Recognition of a Klebsiella GGDEF domain by a helical minibinder

The site on this GGDEF domain-containing protein from Klebsiella quasipneumoniae mixes nonpolar side chains with acidic and basic ones, spread across strands, helices and loops. A partner must cover the nonpolar surface without stranding a charge away from water. The structures described here are predictions, and every judgement of binding is computed from them, with nothing measured.

Target sequence: MRWKKDRRLQFSLALFSGRRSHFKRINDKYGHFQGDLVIQYVAWVLQDQVRRDDIVARTGGEEFALLLPDVGQQQAQLIAERIRQAIITPGDVSSRVKLPESVTISIGLATTEEPKTVENELLNRADDALYQAKKAGRNCVVAWQKTSCTL

Starting binder, 71 residues: MSPARKALRLVIRLLEKNRKNPEARRLVKEVGREYASSPDEEESEERILRAYEELYRKYIGDEEEMKRILN

Computed backbone of the complex, before any changes:
């Protein structure tokens, strides 16, 4: 029986931007070593949290992308929030990396909608959501919303 | 645009155009899985893009559309 119609064909895109915590440092001489550890840490958390069919890519600096095949917006938000929590709580029993400072990530989500979303729109929507997450104070998940009313 | 973002655009189009094709969907996911386990950033990004370009040619075949997507 087909209760899974076109929703099984939905996919979500999450864009992640890592950030050291509010701790401001002048790290002209030491910062790139710490940056490498942050990148490795975020990559490890992503690898631990993603499913086999998910697509993970580093898009530059401390930015990552995650494409979630067959995942709608609600499930994508749950996945993204799980990842965000895992990033900020590294002290689990299996933690192997000791970071010199706290790390957070901001996440922008977009999901294909009906009528169909073209690929460029999905990327642009996820980018806009990520920008809104950073603007809202960072360390949060924002899912792109179709906002046609500006009351 | 980075090779990873170009690859993401191709994947989205591949899944959209082949939603009734289980083989195409399986191969798209297998490429993603293989490259997610290979963390060499620069080489991995270019190899994943080329792999998705090959799948695009095989399952969609519209070379002009692909060039547009990659721009």
């Amino acid at each position: 029986m087909r209760w899974k119609k076109d929703r099984r064909l939905q996919f979500s895109l999450a864009l992640f931007s890592g950030r050291r915590s509010h701790f401001k440092r002048i790290n002209d001489k030491y910062g790139h070593f710490q940056g490498d550890l942050v990148i490795q840490y975020v990559a490890w958390v992503l690898q631990d949290q993603v499913r086999r069919d998910d697509i993970v890519a580093r898009t530059g600096g401390e930015e990552f992308a995650l494409l979630l095949p067959d995942v709608g917006q609600q499930q994508a938000q749950l996945i993204a929030e799980r990842i965000r929590q895992a990033i900020i709580t590294p002290g689990d029993v299996s933690s192997r990396v000791k970071l010199p400072e706290s790390v957070t990530i901001s996440i922008g989500l977009a999901t294909t909608e009906e009528p169909k979303t073209v690929e460029n729109e999905l990327l642009n929507r996820a980018d806009d959501a990520l920008y809104q997450a950073k603007k809202a104070g960072r360390n949060c998940v924002v899912a792109w919303q179709k906002t046609s009313c500006t009351l | 645009m980075s090779p990873a973002r170009k690859a993401l655009r191709l994947v989205i189009r591949l899944l959209e155009k082949n939603r009734k094709n289980p083989e195409a969907r399986r191969l798209v996911k297998e490429v993603g899985r293989e490259y997610a386990s290979s963390p060499d950033e620069e080489e991995s990004e270019e190899r994943i893009l080329r792999a998705y370009e090959e799948l695009y040619r095989k399952y969609i075949g519209d070379e002009e559309e692909m060039k547009r997507i990659l721009n």

Initially, the binder's first helix rests Ala4 on target Thr59, Arg9 on target Leu123, and Ile12 on target Phe11 and Glu119, while its Arg5 forms a salt bridge with target Asp127. All mutations are in the binder. Each variant is made from, and compared with, the best design so far, called the reference.

1. With p.Ala4Gly and p.Ser38Asp, the modelled interface improves. Gly4 largely gives up alanine's contact with target Thr59, but loop residue 38, previously unengaged, now hydrogen-bonds through its backbone to target Arg58. Binder Leu8 also gains contact with target Ala65. The loop's new anchor may explain the gain, although the mutations are not separated. Both enter the reference.

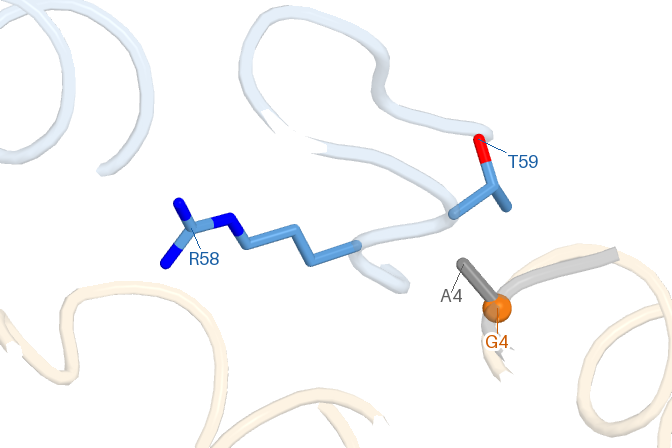
The p.Ala4Gly site near target Arg58 and Thr59, with the old binder laid onto the new pose, the old side chain gray, the new orange and target residues blue. Dashes in these pictures mark polar contacts in a single prediction; only those that persist from model to model count as bonds in the text.

2. The variant carrying p.Leu8Arg and p.Ile48Tyr ranks lower. In the reference, Leu8 lies against target Leu13, Thr59, Ala65 and Leu123, while Ile48 in the third helix only grazes target Arg58. The variant cannot be placed reliably, so its contacts are unknown. A charge in leucine's largely nonpolar surroundings is a plausible cause.

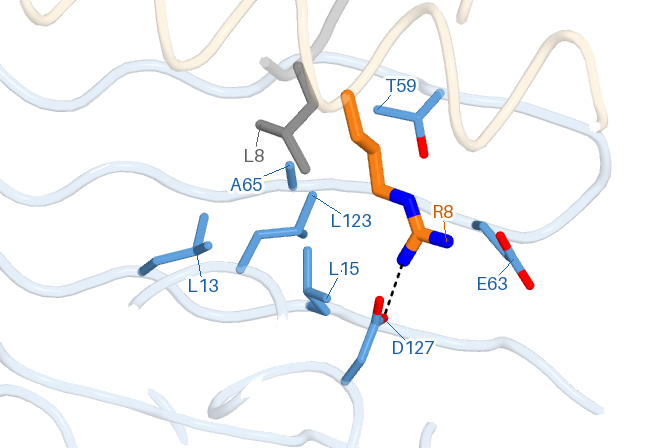
The p.Leu8Arg site with target Leu13, Thr59, Ala65 and Leu123.

3. On its own, p.Arg5Met gives a poorer predicted binder. Arg5 forms salt bridges with target Glu63 and Asp127 in the reference, whereas methionine packs against target Leu123. Neither this nor added packing by binder Ile12 and Glu16 compensates, suggesting that the acidic pair needs a positive partner.

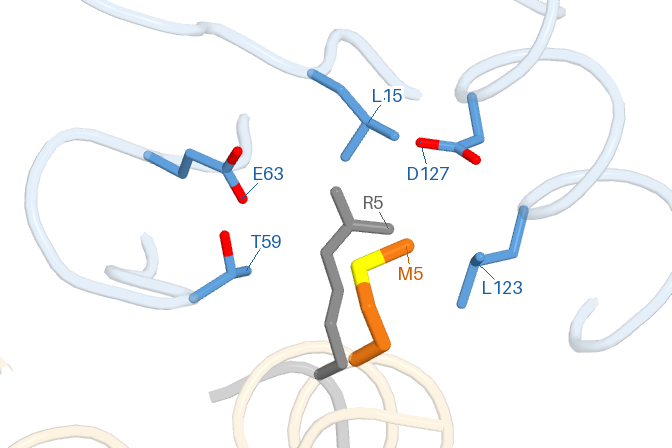
The p.Arg5Met site with target Glu63, Leu123 and Asp127.

4. Combining p.Arg9Leu and p.Ala36Pro leaves the ranking essentially unchanged. Leu9 trades arginine's hydrogen bond to target Asn120 for packing on target Glu119 and Asn120. At position 36 in the second helix, proline reaches target Val56, but binder Leu8 loses target Leu123. Gains and losses may cancel, and the reference stays.

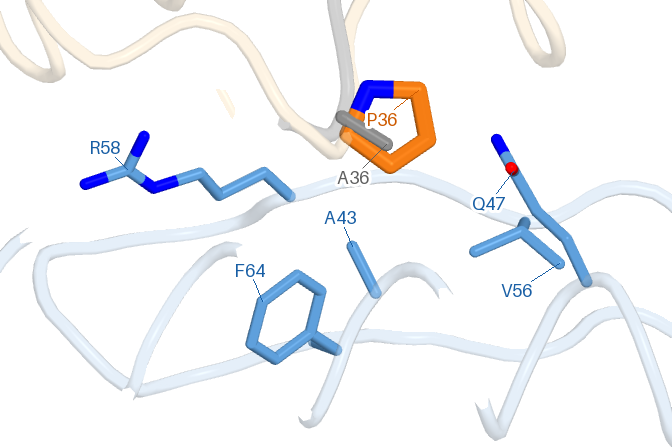
The p.Ala36Pro site with target Val56, Arg58 and Phe64.

5. The pair p.Ile12Arg and p.Gly32Met comes out behind in the prediction. Arg12 loses isoleucine's packing on target Phe11 and Glu119. Met32 in the second helix gains a broad patch including target Ala43, Val56 and Phe64, yet the pose shifts and binder Asp38 loses its backbone bond to target Arg58. Either the new charge or the added bulk could displace the binder.

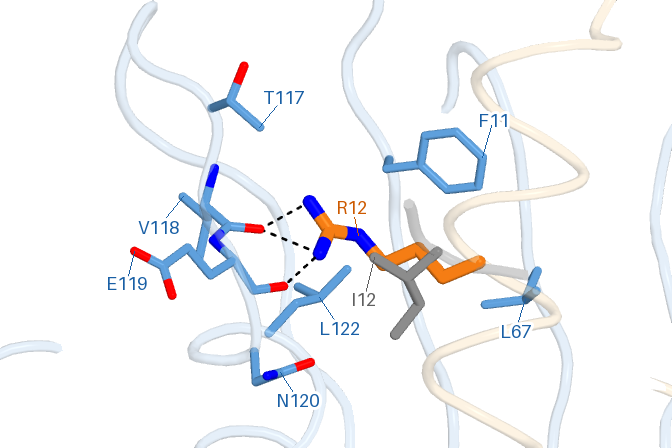
The p.Ile12Arg site with target Phe11, Val118 and Glu119.

6. For p.Arg13Asp with p.Tyr35Met, the predicted effect is neutral. Asp13 puts a negative charge near target Glu119, which arginine only brushed, and residue 35 stays marginal to target Arg58. Any repulsion may be screened by water or offset by a new salt bridge from binder Arg19 to target Asp70. Neither mutation is kept.

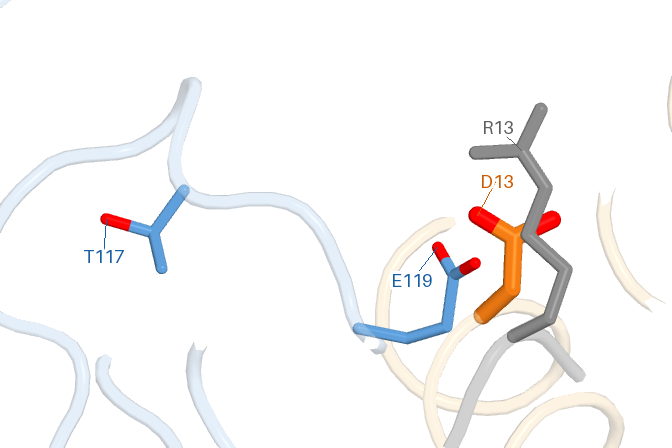
The p.Arg13Asp site with target Thr117 and Glu119.

7. The modelled interface deteriorates with p.Leu8Pro and p.Ser44Thr. Pro8 retains target Thr59 and Leu123 but loses target Leu13 and Ala65, while residue 44 remains at the fringe of target Arg58. Proline is the likelier cause, since it has less reach than leucine and lacks the amide hydrogen that a helix needs.

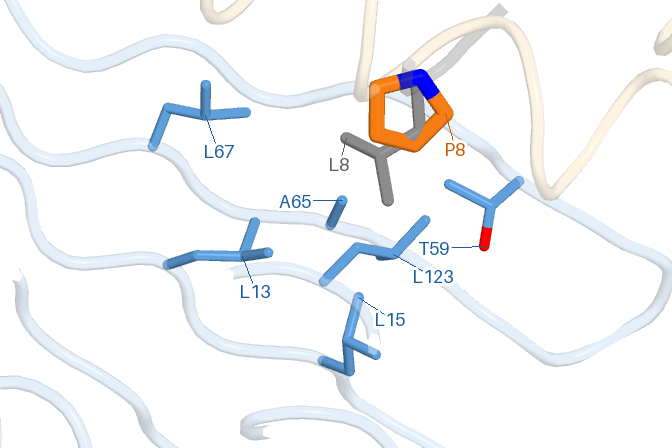
The p.Leu8Pro site with target Leu13, Thr59, Ala65 and Leu123.

8. A variant with p.Arg13Lys and p.Ile48Thr ranks about level with the reference and is not adopted. Lys13 forms a salt bridge with target Glu119, and Thr48 loses isoleucine's faint contact with target Arg58. Since variants with either charge at position 13 fare alike, that charge appears to matter little.

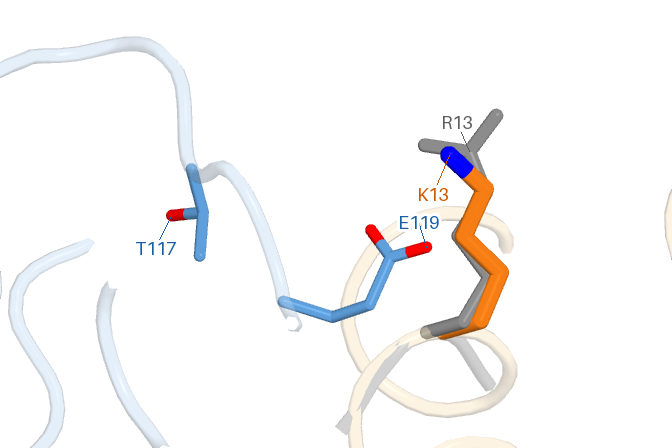
The p.Arg13Lys site with target Thr117 and Glu119.

9. Together, p.Glu16Ala and p.Glu41Thr give a better predicted binder. Glu16 in the first helix sat close to the like charge of target Glu119, whereas alanine packs on target Val118. Thr41 gives up glutamate's loop contact with target Gly61, while binder Ala36 gains a backbone hydrogen bond to target Arg58. Replacing repulsion with nonpolar contact plausibly helps, though credit cannot be divided. Both mutations are carried forward.

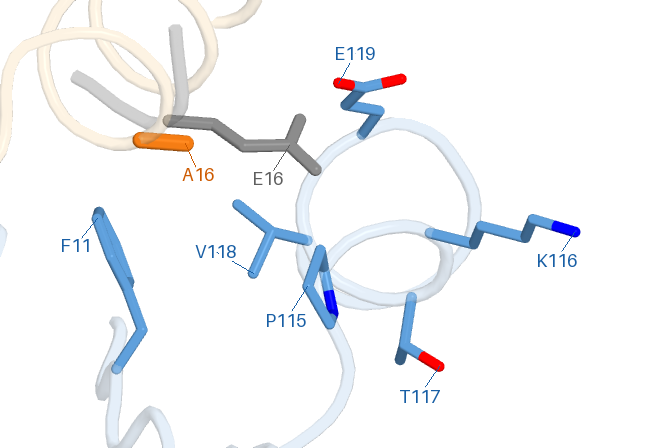
The p.Glu16Ala site with target Val118 and Glu119.

10. With p.Arg19Gln and p.Glu45Gln, the predicted effect is strongly negative. Loop residue 19 still touches target Leu9 but exchanges its salt bridge with target Asp70 for a hydrogen bond to the backbone of target Gln10. Residue 45 stays peripheral, and binder Ala36 loses its bond to target Arg58. A neutral amide probably substitutes poorly for the ion pair.

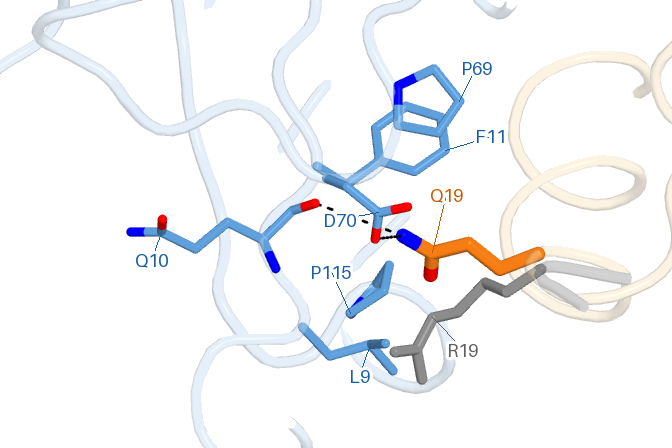
The p.Arg19Gln site with target Leu9, Gln10 and Asp70.

11. The single mutation p.Asp38Thr ranks lower. Threonine keeps the backbone bond to target Arg58 and adds another hydrogen bond to it, while a backbone bond from binder Pro39 replaces that from Ala36. These contacts do not readily explain the loss, but aspartate's charge may suit the nearby arginine better.

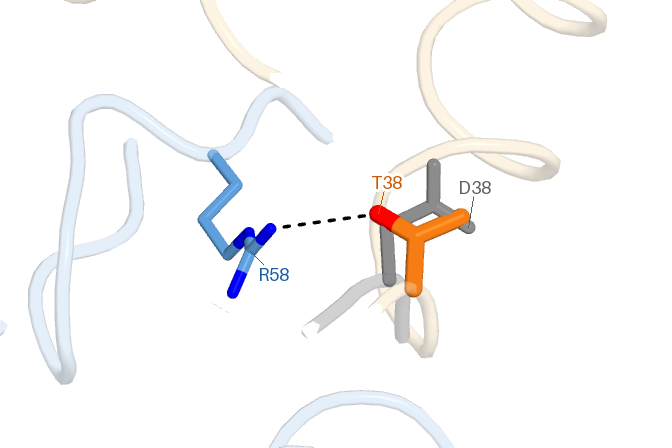
The p.Asp38Thr site with target Arg58.

12. The combination of p.Arg5Gly and p.Ile48Val is a far poorer predicted binder. Glycine forfeits the salt bridges to target Glu63 and Asp127, and valine loses the packing that Ile48 now makes on target Arg58. The result agrees with p.Arg5Met, although glycine may also loosen the helix and the shorter residue 48 may contribute.

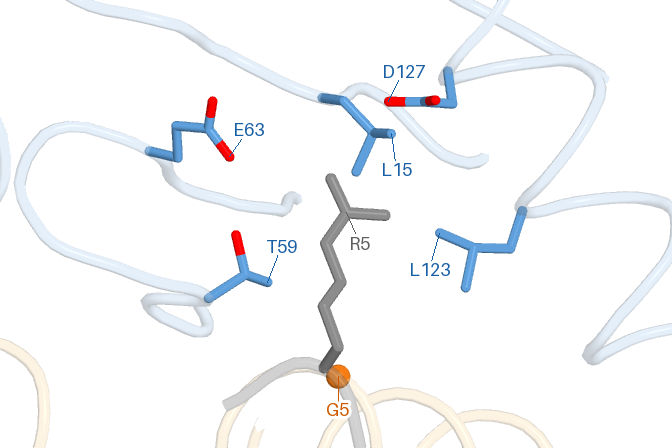
The p.Arg5Gly site with target Thr59, Glu63 and Asp127.

13. Introducing p.Lys29Ile and p.Arg33Leu into the second helix has a negative predicted effect. Ile29 packs on target Asp53 and Ile55 but cannot make lysine's hydrogen bonds to the backbone of target Arg51 and Arg52. Leu33 gains packing on target Gln47. The extra nonpolar contact apparently fails to repay the lost polar bonds.

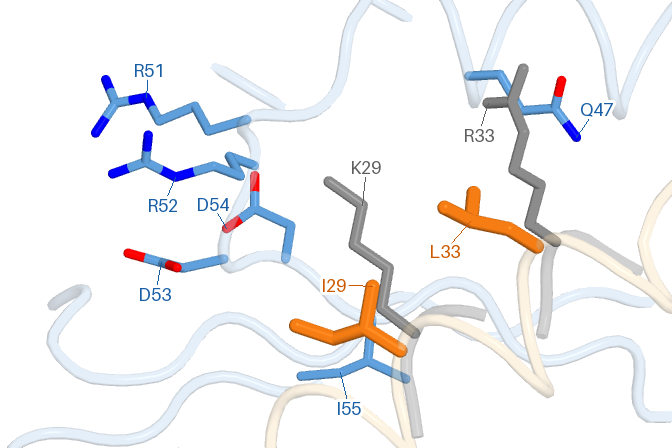
The p.Lys29Ile and p.Arg33Leu sites with target Gln47, Arg51, Arg52 and Ile55.

14. With p.Leu8Lys and p.Asp40Glu, the design falls far behind in the prediction. Lys8 reaches target Glu63 for a salt bridge but abandons target Ala65 and Leu67. Loop residue 40 loses its hydrogen bond to the backbone of target Gly61 and, despite pairing with target Arg20, approaches the acidic target Asp36 and Glu62. Both changes could be costly.

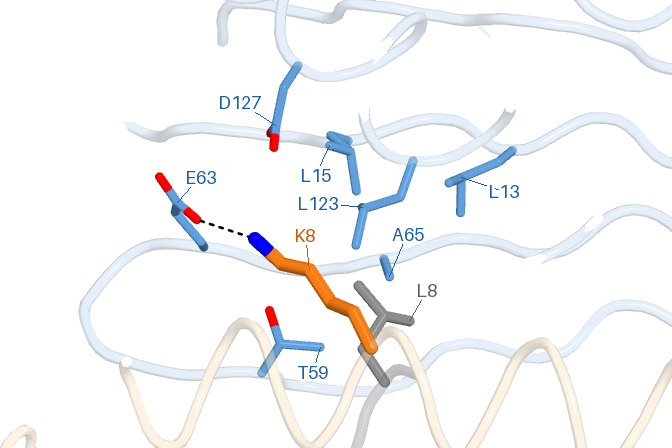
The p.Leu8Lys site with target Leu15, Glu63, Ala65 and Leu123.

15. The modelled interface deteriorates sharply with p.Ser2Asn and p.Ile12Asn. Residue 2 remains barely in contact with target Thr59, whereas Asn12 loses isoleucine's packing on target Leu67 and Val118. The hydrogen bonds of binder Ala36 and Asp40 also disappear. As with p.Ile12Arg, a polar group seems ill suited to this nonpolar surface.

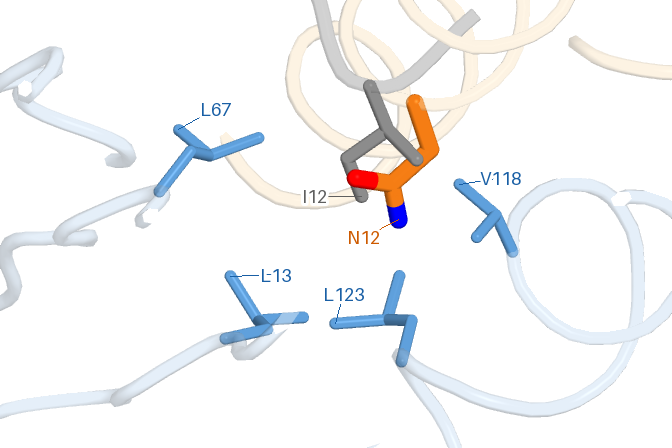
The p.Ile12Asn site with target Leu13, Leu67, Val118 and Leu123.

16. Made alone, p.Ala36Leu comes out ahead in the prediction. Leucine keeps alanine's backbone bond to target Arg58 and adds packing on target Ala43, Gln47, Val56, Ala57, Arg58 and Phe64. It probably fills a hollow that alanine and proline are too short to occupy. The mutation is retained.

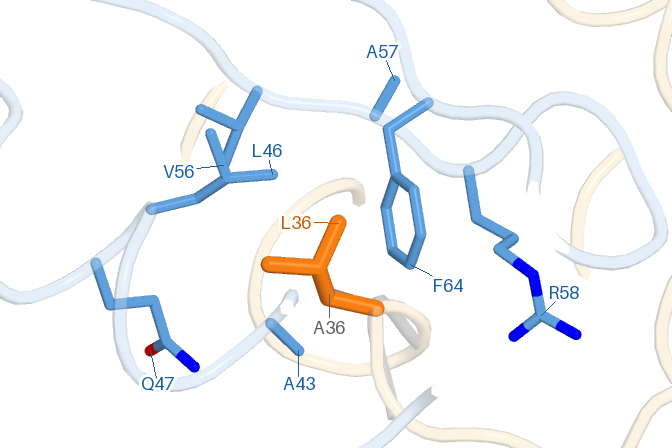
The p.Ala36Leu site with target Ala43, Gln47, Val56, Arg58 and Phe64.

Variant 16 is the best design overall, carrying p.Ala4Gly, p.Glu16Ala, p.Ala36Leu, p.Ser38Asp and p.Glu41Thr. It is a far better predicted binder than the starting design, and its interface is modelled with confidence.

Final binder: MSPGRKALRLVIRLLAKNRKNPEARRLVKEVGREYLSDPDTEESEERILRAYEELYRKYIGDEEEMKRILN

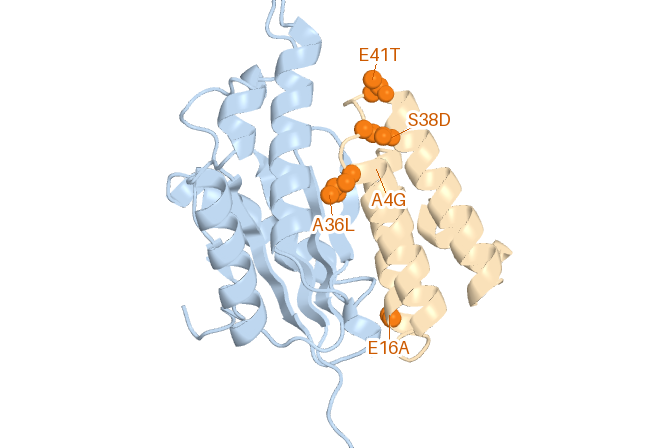
The final complex, with the target pale blue, the binder pale orange and side chains that differ from the start as orange spheres.

For this target, the predictions favor aliphatic side chains at binder positions 8 and 12, covering target Ala65, Leu67, Val118 and Leu123, and leucine at 36 against target Val56 and Phe64. Around these, they favor binder Arg5 facing target Asp127, Arg19 facing target Asp70, and Lys29 bonding to the backbone of target Arg52. A small neutral residue suits binder position 16, while aspartates suit 38 and 40, beside target Arg58 and Gly61. Binder position 13 appears tolerant of either charge.

The predictions disfavor polar or charged groups at binder positions 8 and 12, proline at 8, and removal of the positive charges at 5, 19 and 29. The preferences at 5, 36 and 38 rest on single mutations, while the others come from paired changes and are less certain.